User: A histidine in a loop of the RNA-binding protein KhpA, from Verrucomicrobiota, touches both chains of my antibody Fv. What surrounds it?

Target: MQEFLEHVLPLLIDYPEDMVLTKQTSGKRTTFHLKVRQTDVGKVIGKHGQTIVAIRNLLSASAARHGEKAQLEIVE

Starting Fv: VH: QVQLVQSGAEVKKPGSSVKVSCKASGYISSASVISWVRQAPGQGLEWIGGILLVNSEPNYNAKFQGRVTITVDKSTTTAYMELSSLRSEDTAVYFCARVDYSSTIIGMDVWGQGTTVTVSS VL: DIQMTQSPSSLSASVGDRVTITCKASQSILENLAWYQQKPGKAPKFLIYAASSLYSGVPDRFSGSGSGTDFTLTISSLQPEDFATYFCQQLLGLPWTFGQGTKLEIK

In silico complex, binder last:
Amino acid sequence: MQEFLEHVLPLLIDYPEDMVLTKQTSGKRTTFHLKVRQTDVGKVIGKHGQTIVAIRNLLSASAARHGEKAQLEIVE
Amino acid sequence: QVQLVQSGAEVKKPGSSVKVSCKASGYISSASVISWVRQAPGQGLEWIGGILLVNSEPNYNAKFQGRVTITVDKSTTTAYMELSSLRSEDTAVYFCARVDYSSTIIGMDVWGQGTTVTVSS
Amino acid sequence: DIQMTQSPSSLSASVGDRVTITCKASQSILENLAWYQQKPGKAPKFLIYAASSLYSGVPDRFSGSGSGTDFTLTISSLQPEDFATYFCQQLLGLPWTFGQGTKLEIK
Repeated sequence: MQEFLEHVLPLLIDYPEDMVLTKQTSGKRTTFHLKVRQTDVGKVIGKHGQTIVAIRNLLSASAARHGEKAQLEIVE
Repeated sequence: QVQLVQSGAEVKKPGSSVKVSCKASGYISSASVISWVRQAPGQGLEWIGGILLVNSEPNYNAKFQGRVTITVDKSTTTAYMELSSLRSEDTAVYFCARVDYSSTIIGMDVWGQGTTVTVSS
Repeated sequence: DIQMTQSPSSLSASVGDRVTITCKASQSILENLAWYQQKPGKAPKFLIYAASSLYSGVPDRFSGSGSGTDFTLTISSLQPEDFATYFCQQLLGLPWTFGQGTKLEIK
């Protein structure tokens, strides 16, 4: 899960050096918190949210293979 | 708490335009979309389009492309929907609604009160 | 466009009944489905996100299930205040689309 996000998210943004990805795990649930440069927020979200929805759907599918849940939240 | 407050009811003639405002009060994430949804009398809900706040990028249902313009004033956090070349079938209640993409709770979680637009001769 | 079809279009039920409303998508939307309640003259009210997750403040008699193309909203014990029209919505693809609605009438 983390490796997927660490590979994909930098490819979407102009300033990957400013990206911070942290996680909190409680039981079988992991919540990732993403901070990016403000000018890159729109690139992560994508056109009308389509990019972030795709990322979240793939993250959830990956977690579900192992009986787990994963969430991705954007911190501003 | 976030609230969305819309402008008042409008009565319009065919061929004219209407511009409805939607002001957000309280904190709203820049990763939010303000969407517009209409409901004709006795009918269901129809998505018109929306605007992503962080970059002011609008997106439209192709059904309305060419007749609708959605804009936002970031300084007042007020979205606008302008519908032109009005016809009688555009008579509806027009709602604005927020979708917040910063969280995993994806849906229209905050709605404006609705603006009745009546198009008649 | 992704079409959303609700069944039934209307139903009548008594207080205490278990009611079930279905929503079908014309193609897989995974779990990208929301449910809304709308009372006459009011804006819709958010009930369920991600097909099965209850929005904050929604009574636990409401539940959602399904993934892919077939989804269900269930009210386990109908209350008088549940008289309303219910809509599903897909949020996977543009344009966002709603089901045509299910009007729930209380006997």

Reply: All structures and binding effects here are computed predictions, not measurements. Numbering is sequential along each chain. HC and LC mark the antibody's heavy and light chains, and unprefixed residues are the target's.

That histidine, H48, is surrounded by HC V33, HC W47, HC N59, HC Y101, LC L94 and LC W96. Nearby, the CDR-H3 backbone hydrogen-bonds to R56 and I74, while CDR-H1 bonds to E76.

User: What is your verdict on HC I51P + HC S102A: a help, a hindrance, or neither?

Reply: Neither, by prediction, so the starting design remains the template. HC A102 keeps the backbone bond to I74 and packs against it, but loses the bond to R56. In CDR-H2, HC P51 gives up a faint touch on H48. Contacts elsewhere with V41, K47 and Q50 also fade, at no evident net cost.

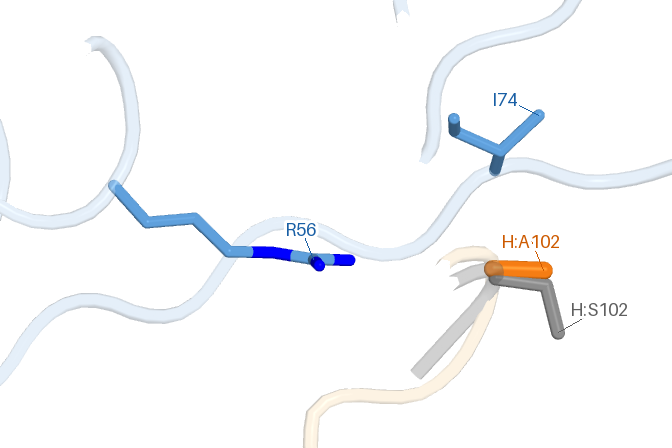
HC S102A beside R56 and I74, with the old side chain gray, the new one orange and target residues blue. These views use one predicted model apiece and draw its polar contacts as dashes; only those that persist from model to model count as bonds in the text.

User: Is HC Y101S enhancing, neutral or detrimental for affinity?

Reply: Detrimental, in the model. This CDR-H3 tyrosine lies against I45, H48, G49, I52 and V53 and bonds to the H48 backbone. Serine retains only the I45 contact and the backbone bond to R56, probably because it is too small to cover this largely nonpolar patch.

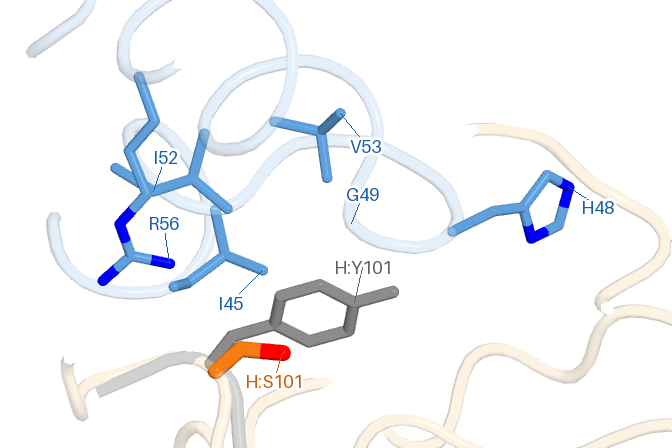
HC Y101S with I45, H48, G49, I52, V53 and R56.

User: If the template acquires HC I51L + HC Y101G, which way does binding move?

Reply: Sharply downward, most likely. No reliable pose emerges, so the new contacts are unknown. Given the serine result, losing the tyrosine ring is a plausible cause, though this pair does not isolate it.

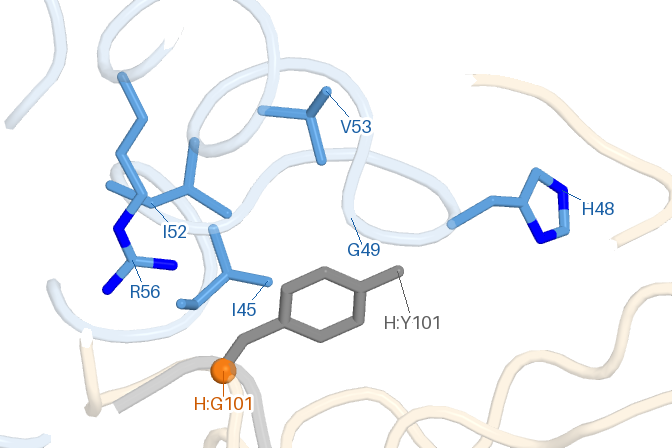
HC Y101G with I45, H48, G49, I52, V53 and R56.

User: How does the HC A31N + HC S102D mutant bind compared with the template?

Reply: It is predicted to bind far more weakly. In the template, HC A31 of CDR-H1 rests on I45, and the HC S102 backbone bonds to R56 and I74. Larger polar groups may fit poorly there, but the mutant cannot be placed with confidence, and either mutation could be responsible.

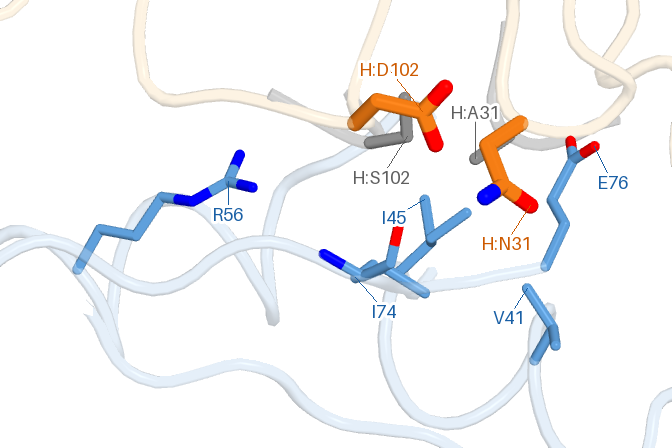
HC S102D and HC A31N with V41, I45, R56, I74 and E76.

User: Does HC A31M + LC G93T help or hinder?

Reply: It hinders predicted binding. Methionine reaches beyond I45 to V41, I74 and E76, but neighboring HC S30 loses its hydrogen bond to Q38. In CDR-L3, LC T93 lacks glycine's slight contact with Q50. Touching more of the target need not improve a design.

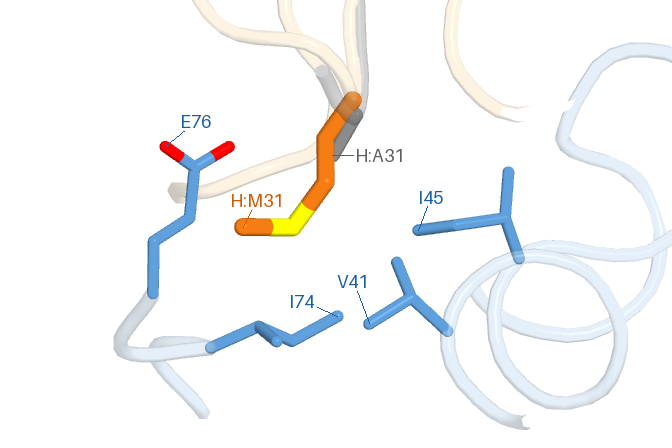
HC A31M with V41, I45, I74 and E76.

User: How would you classify LC L91M?

Reply: Neutral for computed affinity, so the template stays. This CDR-L3 leucine only grazes V53, and methionine finds no lasting contact, so there seems little to gain or lose.

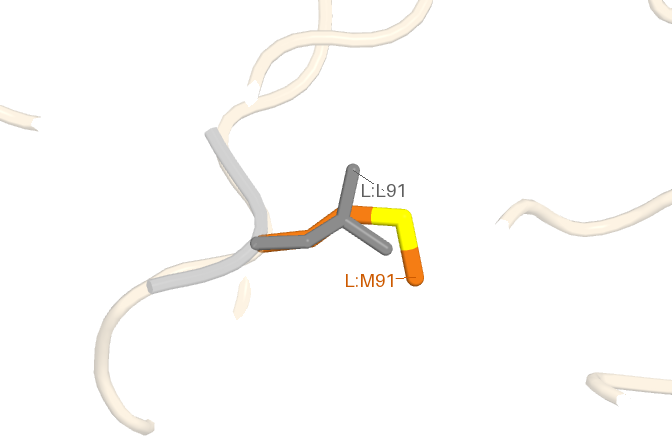
LC L91M, with no target residue near enough to draw.

User: Where would HC Y101W + LC L92E take binding?

Reply: Probably nowhere: the prediction stays flat, and neither is kept. Tryptophan covers the same patch as tyrosine without the bond to the H48 backbone, suggesting that a large ring matters more than the hydroxyl. LC E92 replaces marginal contacts with a hydrogen bond to N57, however, and could be masking a loss.

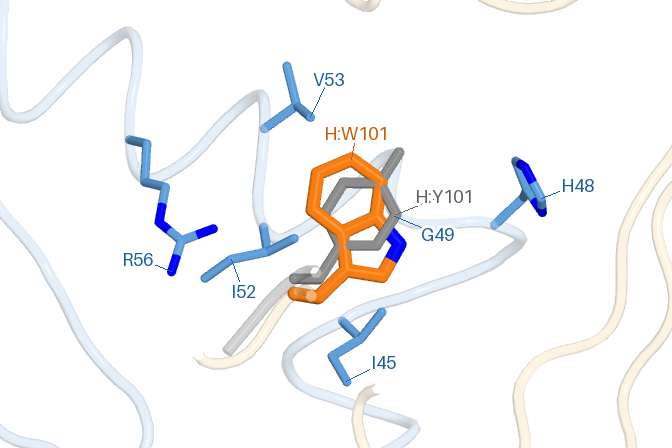
HC Y101W with I45, H48, G49, I52, V53 and R56.

User: How does HC I106L + LC W96L compare with the template?

Reply: It binds more tightly in the model and becomes the new template. LC L96 still packs against H48, while HC position 106 shifts its glancing contact from R56 to V53. HC Y101 gains a hydrogen bond to H48. A smaller neighbor may let the histidine settle better, but neither mutation can take sole credit.

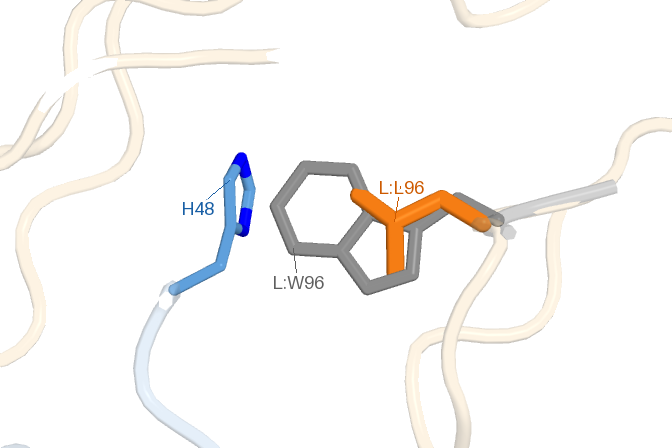
LC W96L beside H48.

User: And your verdict on HC T104D?

Reply: A predicted help, and it is carried forward. Threonine at this CDR-H3 position simply rests on Q71. Aspartate keeps that contact, forms a salt bridge with R56 and hydrogen-bonds to the L72 backbone. The gain plausibly comes from pairing a negative charge with an arginine that the loop's backbone already holds.

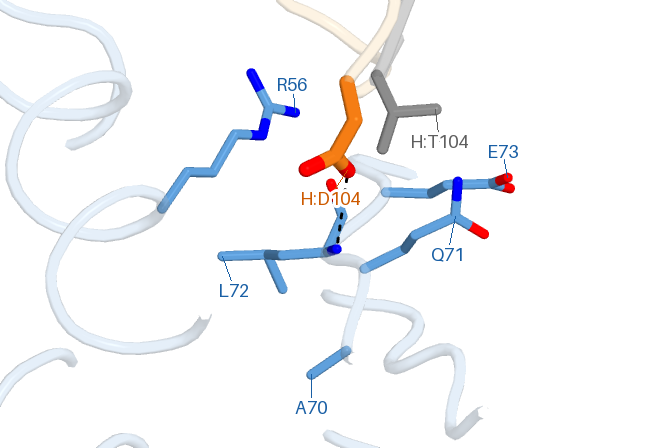
HC T104D with R56, A70, Q71, L72 and E73.

User: Is HC V99I + HC S103T enhancing, neutral or detrimental?

Reply: Enhancing, as computed, and both join the template. HC I99 just reaches H48, where valine has no stable contact, and HC T103 keeps serine's backbone bond to R56. These small CDR-H3 contact changes do not really explain the gain.

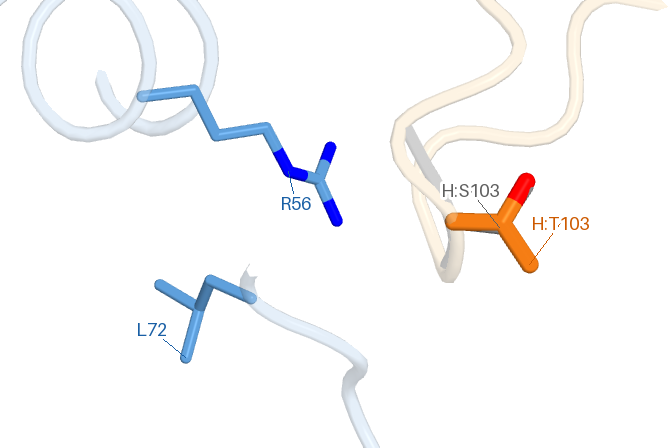
HC S103T with R56 and L72.

User: Suppose the template acquires HC G50R + HC D104N. Which way does binding go?

Reply: Steeply downward, by prediction. In CDR-H2, arginine packs against H48 and bonds to its backbone, where glycine hardly reaches. Yet H48 loses its packing with HC V33 and HC W47, and a hydrogen bond it has with HC S35 in the template. Asparagine reduces the R56 salt bridge to a hydrogen bond and drops the L72 bond. Crowding and lost charge may both contribute.

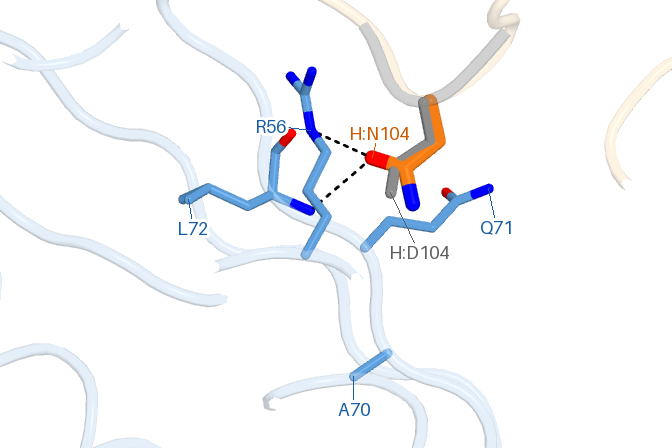
HC D104N with R56, A70, Q71 and L72.

User: Describe how the HC S30T + HC D104F mutant binds.

Reply: More weakly than the template, in the model. HC T30 keeps the bonds to E76 and adds one to Q38. Phenylalanine lies against Q71 and E73 but cannot supply the salt bridge or the L72 bond, which seems the likelier source of the loss.

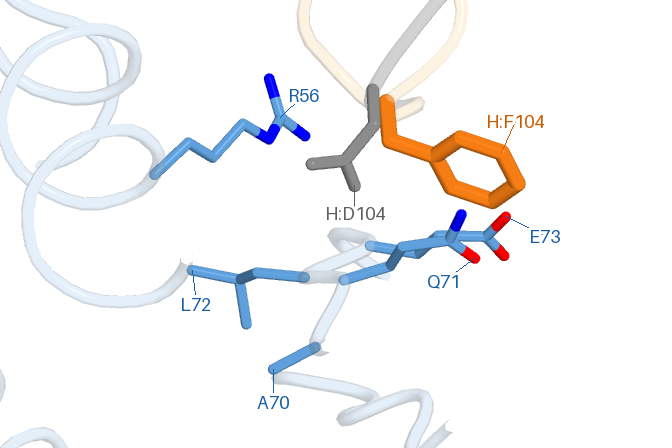
HC D104F with R56, A70, Q71, L72 and E73.

User: Is HC S102P + LC G93E a help, a hindrance, or neither?

Reply: A large predicted hindrance. Proline preserves the backbone bonds to R56 and I74, and glutamate, like glycine, only brushes Q50. The losses lie elsewhere: an HC S30 bond to E76, HC N59 against H48, and HC Y101 against V53. Proline might strain the loop, but the local contacts do not settle the cause.

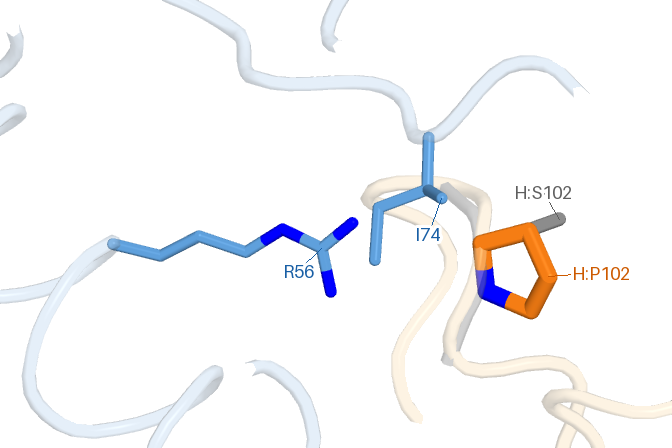
HC S102P with R56 and I74.

User: How would you classify HC N59D?

Reply: Neutral for modeled affinity, so it is not kept. This CDR-H2 position still contacts K47 and H48 and gains a salt bridge to K47, while HC Y27 loses its bond to E76. These changes may cancel, or the new charge pair may barely repay the cost of shedding water.

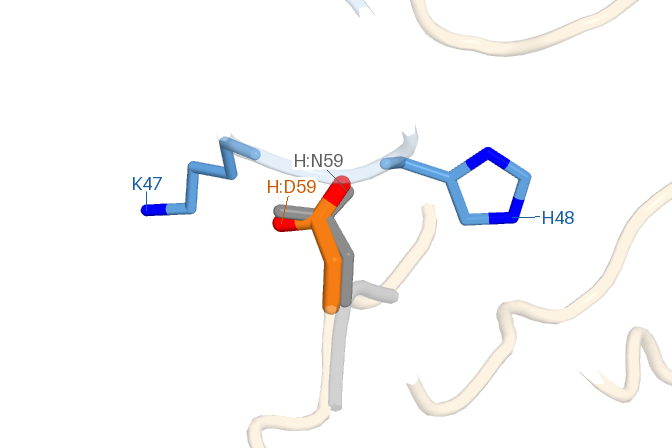
HC N59D with K47 and H48.

User: Which direction would binding move with HC I99N?

Reply: Downward, the model suggests. Asparagine loses isoleucine's light touch on H48, and the histidine also loses its HC S35 bond and LC L96 packing. A nonpolar side chain here may support the pocket around H48 despite making little contact itself.

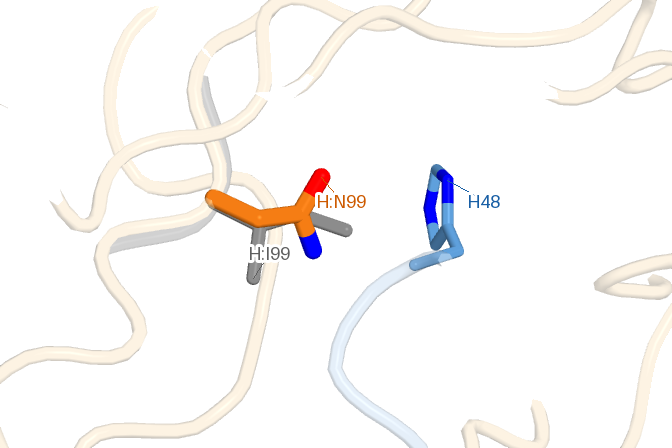
HC I99N beside H48.

User: Which design is best overall, and what does this target want?

Reply: The best carries HC V99I + HC S103T + HC T104D + HC I106L + LC W96L. It is predicted to bind far better than the start, with a confidently modeled interface.

Its sequence: VH: QVQLVQSGAEVKKPGSSVKVSCKASGYISSASVISWVRQAPGQGLEWIGGILLVNSEPNYNAKFQGRVTITVDKSTTTAYMELSSLRSEDTAVYFCARIDYSTDILGMDVWGQGTTVTVSS VL: DIQMTQSPSSLSASVGDRVTITCKASQSILENLAWYQQKPGKAPKFLIYAASSLYSGVPDRFSGSGSGTDFTLTISSLQPEDFATYFCQQLLGLPLTFGQGTKLEIK

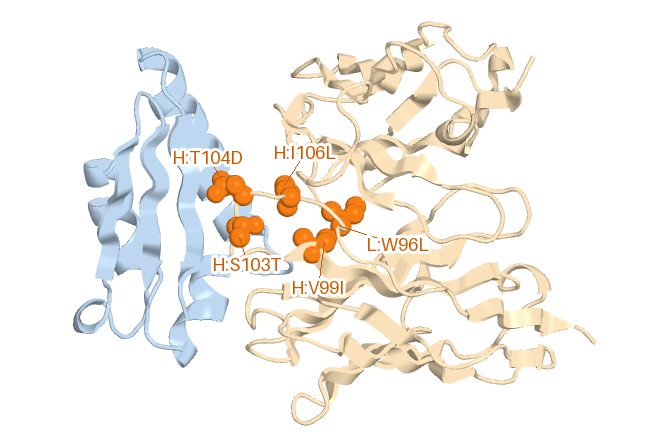
The whole final complex, with the target pale blue, the binder pale orange and side chains that differ from the start as orange spheres.

The predictions favor a large aromatic at HC 101 over I45, I52 and V53, and aspartate at HC 104 to pair with R56. Around H48, they favor a mostly nonpolar pocket that includes HC V33, HC W47, HC I99 and LC L96, with HC S35 supplying a hydrogen bond. The evidence for LC L96 is shared with HC L106, and the gain with HC I99 is shared with HC T103. The best design also retains CDR-H1 hydroxyls bonding to E76, CDR-H3 backbone bonds to R56 and I74, and LC N32 bonding to N57.

They disfavor shrinking HC 101 or placing asparagine at HC 99. Less certainly, since these come from paired mutations, they argue against removing the charge at HC 104, enlarging HC 31 or HC 50, or putting proline or aspartate at HC 102, where serine and alanine both appear tolerated.